# Side-chain substitutions in a nanobody against a DUF2249 protein

The target was a bacterial DUF2249 domain-containing protein. The site combined one face of a helix, the loop after it and neighbouring strands, including the start of the chain.

Target sequence: MELDVREIPPRERHPRIFALFDALKPGEGFVLVNDHDPKPLYYQFQAERPGQVDWTYLEEGPSVWRVRIGKR

Starting nanobody (VHH) sequence: QVQLVETGGGLVQPGGSLRLSCAASGFSLGDGFAGWARQVPGKGLEWVSRIYSDGELWYQDSVKGRFTISRDNAKSTVYLQMNSLKPEDTAVYYCAKLIREGGILELLWGQGTQVTVSS

Here is the predicted structure of the unmutated complex.
């Protein structure tokens, strides 16, 4: 299950990703598809949802980045 | 092309009721979840209620027993019945729907409808 944010304006991406994450049940997840390394999002999740997030890179560019984001 | 449209907001006295409607166009309400979030003045966006495709319901603690989420798949519409309204329920209410299109997941948001609870 993929959330592709590449056509979403950059300023709207993180709020939408967090809204989806918060609506997930424990054990659920999705694959984020992005046009660059979403490392800043990783740091924001660590700060704002500590201990709740599984983060796994599936594809690391250069043009397409895929990260599985799971809810513990 | 694909839109969520909220209606039913307004001004109501404390203890009153409102029913919000969210009509979907250009897609079905079949998979994932649909729900309501609200933007409280001076605070961030918070989920109020969600209805999942398996029928499970979720409510924020502050609205349990007062609000009821439901859906009518034939009309592609999600409802939020809000009873026993309090001034702290004052917010812009947004409908949201998780949609899947060609294997791609999108969380779609409506334009919002204002709910004001005041004497």
């Amino acid at each position: 299950m993929e959330l592709d944010v590449r056509e979403i304006p950059p300023r709207e991406r993180h709020p939408r990703i967090f809204a989806l994450f918060d609506a997930l049940k424990p054990g659920e997840g999705f694959v984020l598809v992005n046009d660059h390394d979403p490392k800043p999002l990783y740091y924001q999740f660590q700060a704002e949802r500590p201990g709740q997030v599984d983060w796994t890179y599936l594809e690391e560019g250069p043009s397409v980045w895929r990260v599985r984001i799971g809810k513990r | 092309q694909v839109q969520l449209v909220e209606t039913g907001g307004g001004l109501v006295q404390p203890g009153g009721s409102l029913r919000l409607s969210c009509a979907a166009s250009g897609f079905s309400l079949g998979d994932g979840f649909a729900g309501w979030a609200r933007q409280v003045p001076g605070k961030g966006l918070e989920w109020v209620s969600r209805i999942y495709s398996d029928g499970e319901l979720w409510y924020q603690d502050s609205v349990k027993g007062r609000f009821t989420i439901s859906r009518d798949n034939a009309k592609s519409t999600v409802y939020l019945q809000m009873n026993s309204l309090k001034p702290e329920d004052t917010a812009v209410y947004y409908c949201a729907k998780l949609i899947r299109e060609g294997g791609i997941l999108e969380l779609l948001w409506g334009q919002g409808t204002q709910v004001t609870v005041s004497s």

Numbering runs sequentially along each chain, without an antibody scheme. Initially, the binder's CDR1 and CDR2 loops gathered around target Ala23 and Lys25, its framework met Ala19, and CDR3 reached Met1, Glu2, Ala19 and Leu20.

Every structure and effect on binding described here was computed rather than measured. Each candidate was made from, and compared with, the best design so far, called the incumbent.

## Glutamate 106 to aspartate

Binder Glu106, in CDR3, had no lasting contact with the target. Shortening it to aspartate was a predicted improvement on the starting design, and the candidate became the incumbent. Asp106 kept the negative charge and only grazed target Leu3, too little to explain the gain.

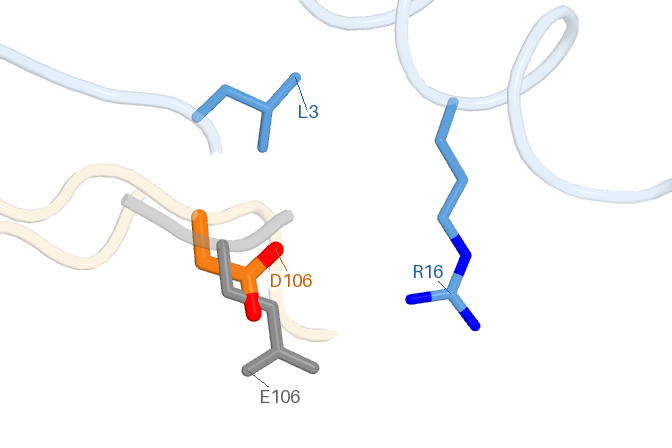
Glutamate 106 to aspartate near target Leu3 and Arg16, with the old side chain gray, the new one orange and target residues blue. Only one of the repeated predictions is pictured each time, with dashes for its possible hydrogen bonds; the text goes by what most predictions agree on, which may be fewer bonds.

## Phenylalanine 33 to methionine

Binder Phe33, in CDR1, rested against target Ala23. The methionine variant was predicted to be a much stronger binder and was carried forward.

Met33 still met Ala23, while three contacts appeared in CDR3: binder Arg100 formed a salt bridge with target Glu28, Leu105 reached target Leu24, and Asp106 settled against target Leu3. Replacing a rigid ring with a flexible chain may have let the whole binder seat more closely.

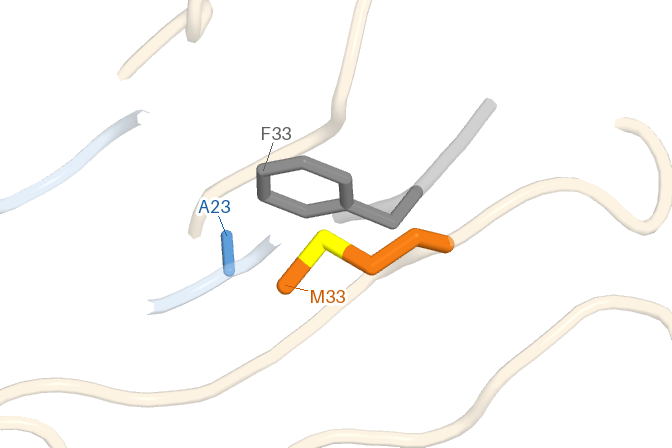
Phenylalanine 33 to methionine beside target Ala23.

## Leucine 105 to tryptophan

Binder Leu105, in CDR3, lay against target Met1, Leu20 and Leu24 and shared a backbone hydrogen bond with Glu2. With tryptophan, predicted affinity worsened sharply. No reliable binding arrangement emerged, perhaps because the double ring was too bulky for this hydrophobic patch.

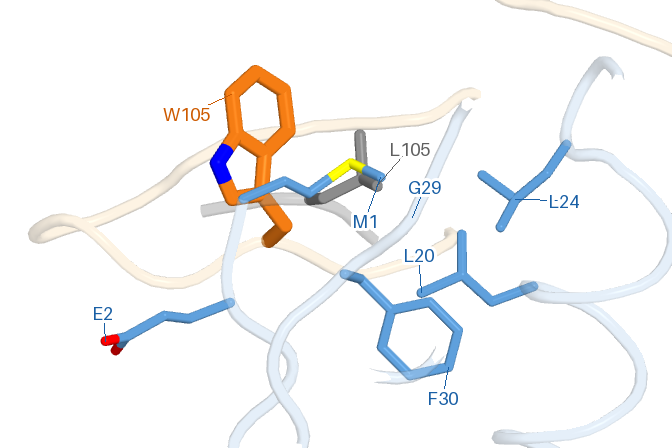
Leucine 105 to tryptophan among target Met1, Glu2, Leu20, Leu24 and Phe30.

## Isoleucine 104 to serine

Binder Ile104, in CDR3, only brushed target Met1 and Glu2. Serine brought essentially no predicted change, so the incumbent stayed. Ser104 brushed the same residues, suggesting that this side chain contributed little. Binder Leu105 lost its contact with target Leu24 at no evident cost.

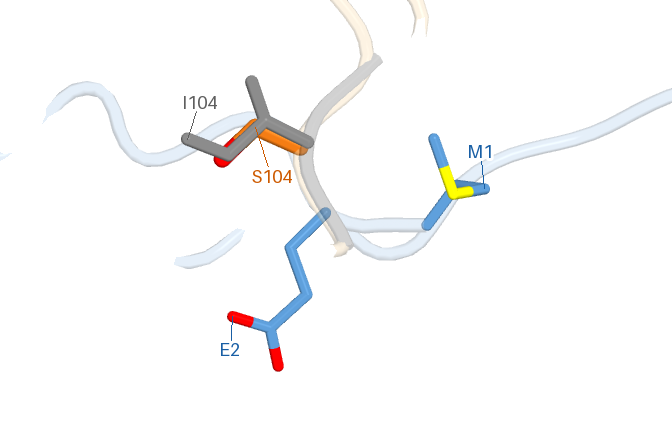
Isoleucine 104 to serine near target Met1 and Glu2.

## Arginine 100 to leucine

Binder Arg100, in CDR3, leaned on target Met1 and formed a salt bridge with Glu28. The leucine variant was modelled as a far weaker binder. Leu100 still touched Met1 but had no charge to offer Glu28, and binder Met33, Leu105 and Asp106 each lost a contact. The salt bridge probably helped hold the wider interface in position.

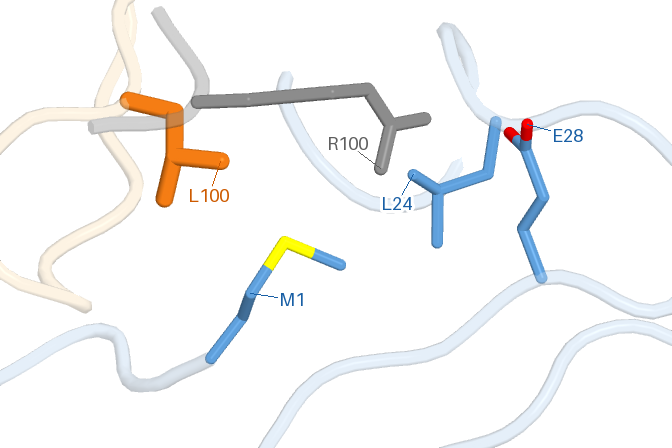
Arginine 100 to leucine with target Met1, Leu24 and Glu28.

## Tyrosine 52 to phenylalanine

Binder Tyr52, in CDR2, hydrogen-bonded to the backbone of target Ala23 and lay along Lys25. With phenylalanine, computed affinity fell steeply.

The ring still met Lys25, but the hydrogen bond went with the hydroxyl, and binder Trp47 and Arg50 lost their packing against Ala23. New contacts, from binder Trp47 to target Asp22 and binder Asp106 to target Arg16, did not compensate. The hydroxyl likely anchored CDR2 at the helix end.

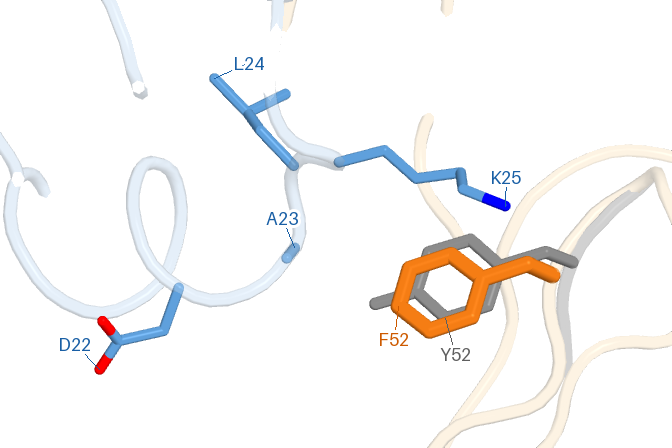
Tyrosine 52 to phenylalanine beside target Asp22, Ala23, Leu24 and Lys25.

## Leucine 107 to arginine

Binder Leu107, in CDR3, covered Ala19 and Leu20 on the target helix. Arginine was a large predicted regression from the incumbent. The candidate could not be placed with confidence, plausibly because a long, charged side chain suited this nonpolar surface poorly.

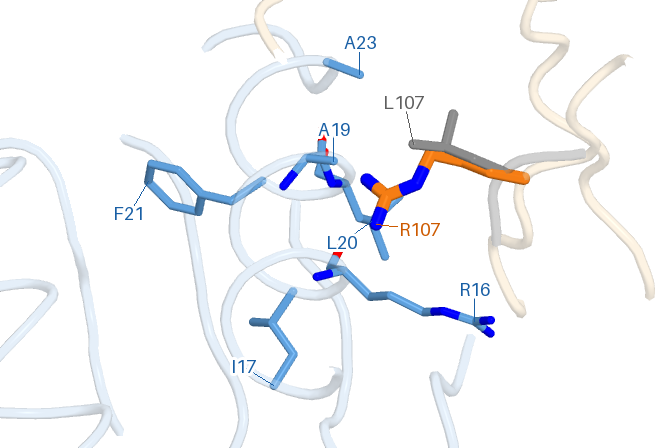
Leucine 107 to arginine, laid onto the earlier design's pose, near target Arg16, Ala19, Leu20 and Ala23.

## Aspartate 106 to tryptophan

Binder Asp106 sat against target Leu3. The tryptophan variant was expected to bind far more weakly. Trp106 found no stable partner, and binder Leu105 lost touch with target Leu24. Since glutamate had also failed to make steady contact, a short side chain seemed to fit best here.

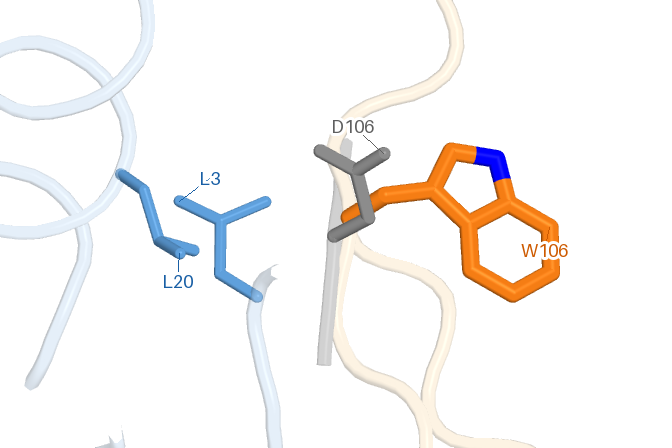
Aspartate 106 to tryptophan near target Leu3 and Leu20.

## Leucine 98 to glutamate

Binder Leu98, in CDR3, made only glancing contact with target Leu20 and Leu24. With glutamate, predicted affinity dropped greatly. No dependable complex emerged. Burying a charge beside those leucines may have been costly, or the substitution may have disturbed the shape of CDR3.

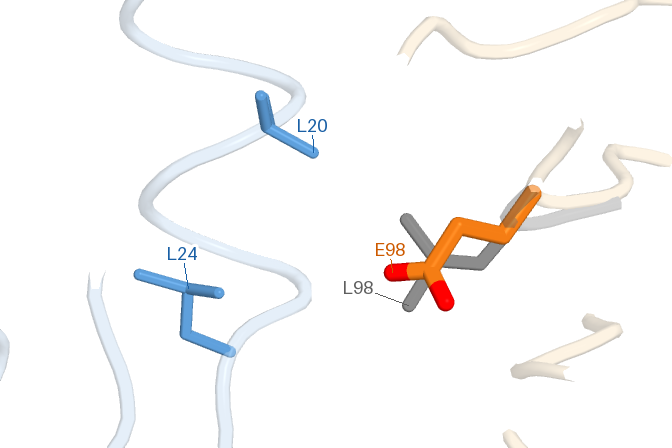
Leucine 98 to glutamate near target Leu20 and Leu24.

## Leucine 107 to histidine

Histidine replaced binder Leu107, which lay over target Ala19 and Leu20. The computed result was a major step back from the incumbent. As with arginine, the binder's placement was uncertain, suggesting that a polar ring was also a poor match for this helix face.

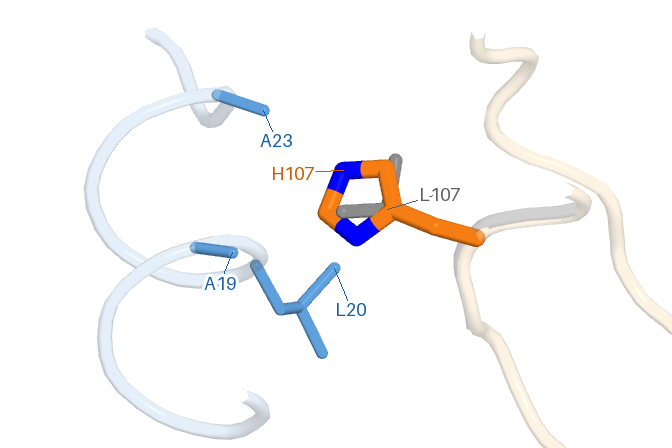
Leucine 107 to histidine, laid onto the earlier design's pose, with target Ala19, Leu20 and Ala23.

## Leucine 107 to methionine

Binder Leu107, still against target Ala19 and Leu20, was changed to methionine. This variant was predicted to be a much weaker binder.

Met107 kept Leu20 but lost Ala19. Binder Leu105 gained target Phe30 but lost Leu24, while binder Met33 and Asp106 parted from target Ala23 and Leu3, respectively. Hydrophobicity alone was apparently insufficient, and leucine's branched shape probably mattered too.

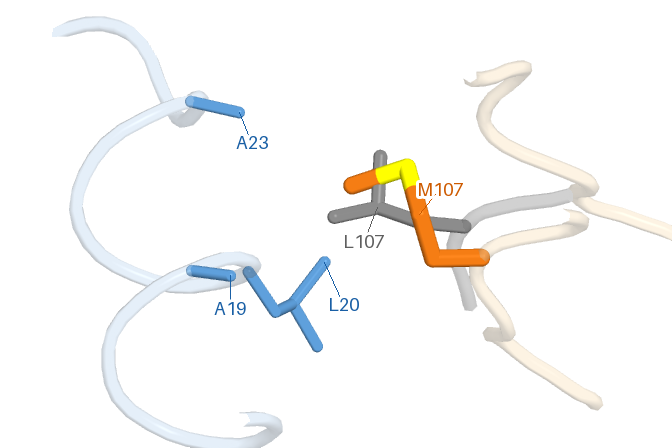
Leucine 107 to methionine with target Ala19, Leu20 and Ala23.

## Arginine 50 to lysine

Binder Arg50, in CDR2, hydrogen-bonded to the backbone of target Asp22 and pressed against Ala23. With lysine, modelled affinity worsened. Lys50 preserved the charge and the bond to Asp22, but its Ala23 contact disappeared, as did binder Tyr52's hydrogen bond. Arginine's broad, flat tip may have supported both.

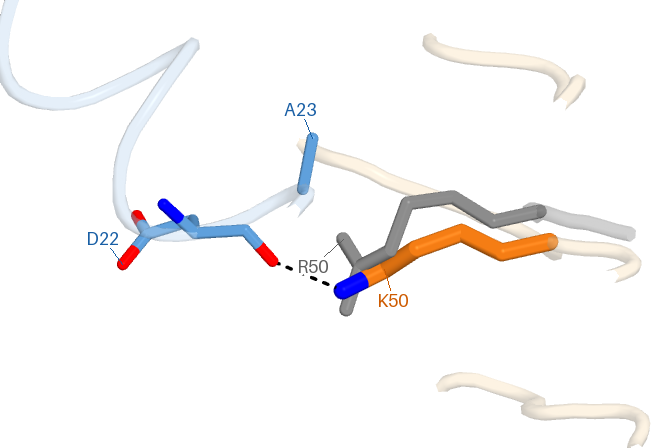
Arginine 50 to lysine beside target Asp22 and Ala23.

## Glycine 103 to histidine

Binder Gly103, in CDR3, shared a backbone hydrogen bond with target Glu2. Histidine left predicted binding about level with the incumbent and was not kept. His103 retained the bond and added packing against Glu2, while binder Leu105 lost target Leu24. The backbone seemed to matter more here than the side chain.

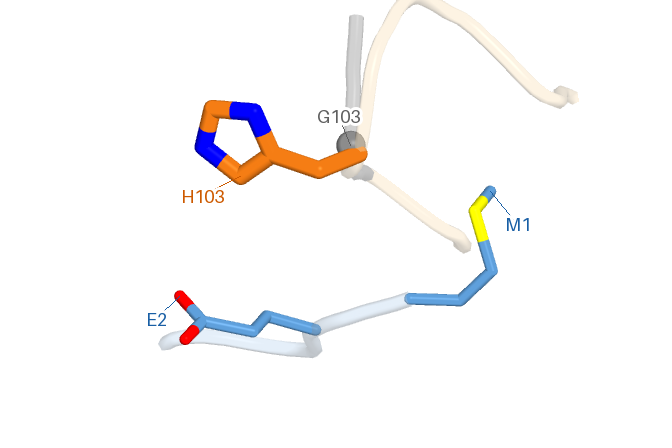
Glycine 103 to histidine near target Met1 and Glu2.

## Leucine 105 to isoleucine

Binder Leu105 contacted target Met1, Leu20 and Leu24, with its backbone bonded to Glu2. The isoleucine variant was a stronger predicted binder and became the incumbent.

Ile105 kept Met1, Leu20 and the hydrogen bond, trading Leu24 for packing against target Glu2 and Phe30. Isoleucine branches closer to the backbone and favors extended conformations, which may have suited both this patch and the pairing with the target strand.

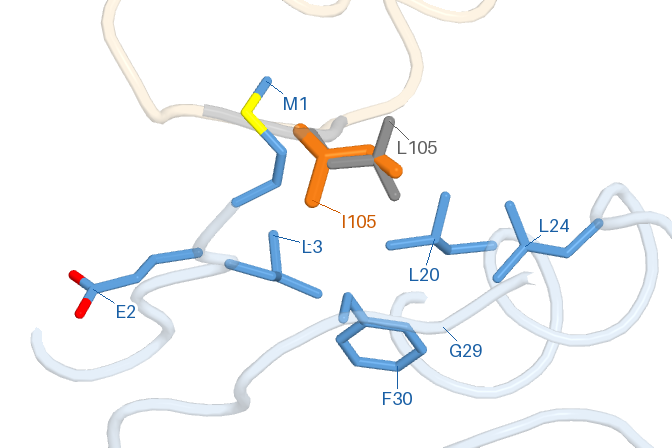
Leucine 105 to isoleucine among target Met1, Glu2, Leu20, Leu24 and Phe30.

## Isoleucine 105 to tyrosine

Binder Ile105 nestled among target Met1, Glu2, Leu20 and Phe30. Tyrosine was a severe predicted regression. Tyr105 kept the backbone bond and touched Met1, Leu20 and Leu24, but not Phe30. Although binder Trp47 gained packing against target Ala19, binder Arg100 lost its salt bridge, and Met33 and Asp106 lost contacts. As with tryptophan, the ring was probably too large.

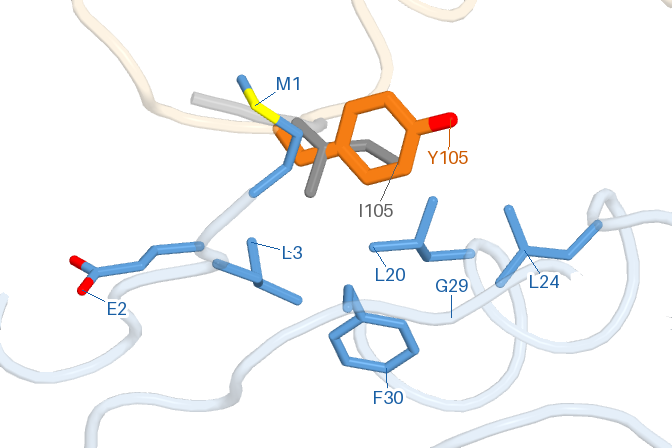
Isoleucine 105 to tyrosine among target Met1, Glu2, Leu20, Leu24 and Phe30.

## Isoleucine 105 to glutamate

Glutamate replaced binder Ile105 amid target Met1, Glu2, Leu20 and Phe30. Computed affinity worsened greatly. Glu105 retained the backbone bond and all the packing except that against Glu2. The likely penalty was stripping water from a charge in nonpolar surroundings, a reminder that similar contacts can conceal very different chemistry.

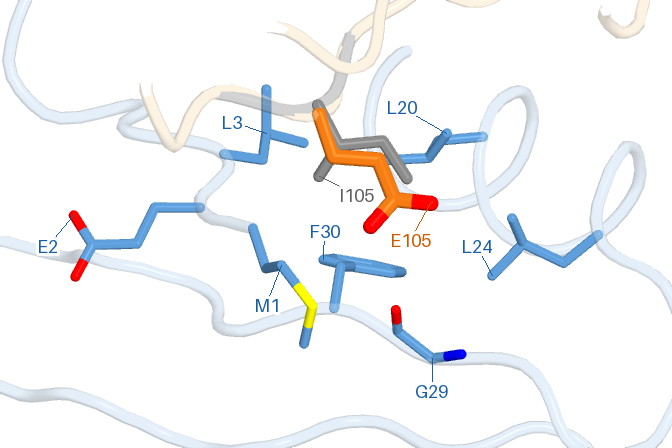
Isoleucine 105 to glutamate among target Met1, Glu2, Leu20, Leu24 and Phe30.

## Isoleucine 104 to asparagine

Binder Ile104 still skimmed target Met1 and Glu2. Asparagine made no appreciable predicted difference, and the incumbent remained. Asn104 touched the same residues just as lightly, so, like serine, it pointed to a tolerant position.

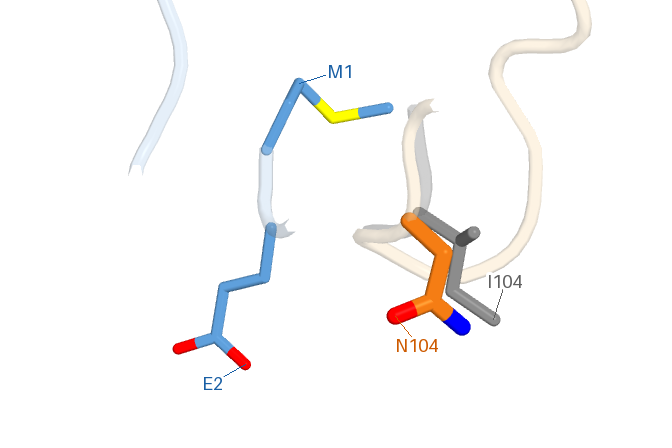
Isoleucine 104 to asparagine near target Met1 and Glu2.

## The design with Met33, Ile105 and Asp106

The best design of the series combined glutamate 106 to aspartate, phenylalanine 33 to methionine and leucine 105 to isoleucine. It was predicted to bind far better than the start, with a confidently modelled interface.

Final sequence: QVQLVETGGGLVQPGGSLRLSCAASGFSLGDGMAGWARQVPGKGLEWVSRIYSDGELWYQDSVKGRFTISRDNAKSTVYLQMNSLKPEDTAVYYCAKLIREGGIIDLLWGQGTQVTVSS

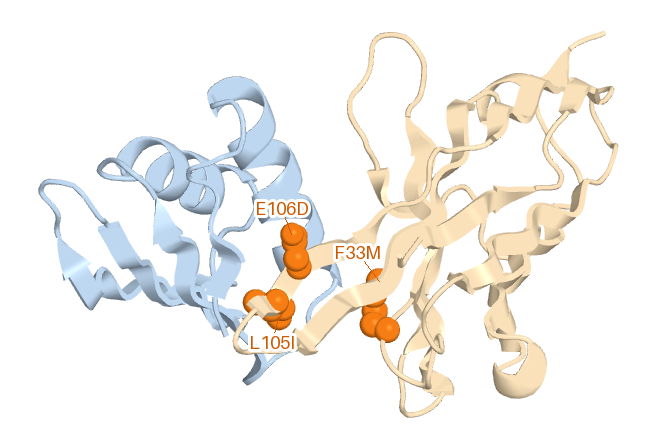
The whole final complex, with the target pale blue, the binder pale orange and side chains that differ from the start as orange spheres.

## What this target wants from a binder

The predictions favored branched hydrophobic side chains at the centre: binder Ile105 against target Met1, Leu20 and Phe30, and binder Leu107 over target Ala19 and Leu20. Backbone hydrogen bonds from binder positions 103 and 105 to target Glu2 secured CDR3, while positions 103 and 104 tolerated the side chains tried.

Around target Ala23, they favored a flexible methionine at binder position 33, with Arg50 and Tyr52 bonding to the target backbone. Complementary charges bordered the site: binder Arg100 paired with target Glu28, and the short Asp106 with target Arg16 while touching Leu3. Binder Asp54 and Glu56 paired with target Lys25, though neither was varied.

The predictions disfavored bulky aromatic rings at binder positions 33, 105 and 106, and the charges tried at 98, 105 and 107. They also argued against losing either arginine or the Tyr52 hydroxyl, and against replacing Leu107 even with the similarly hydrophobic methionine.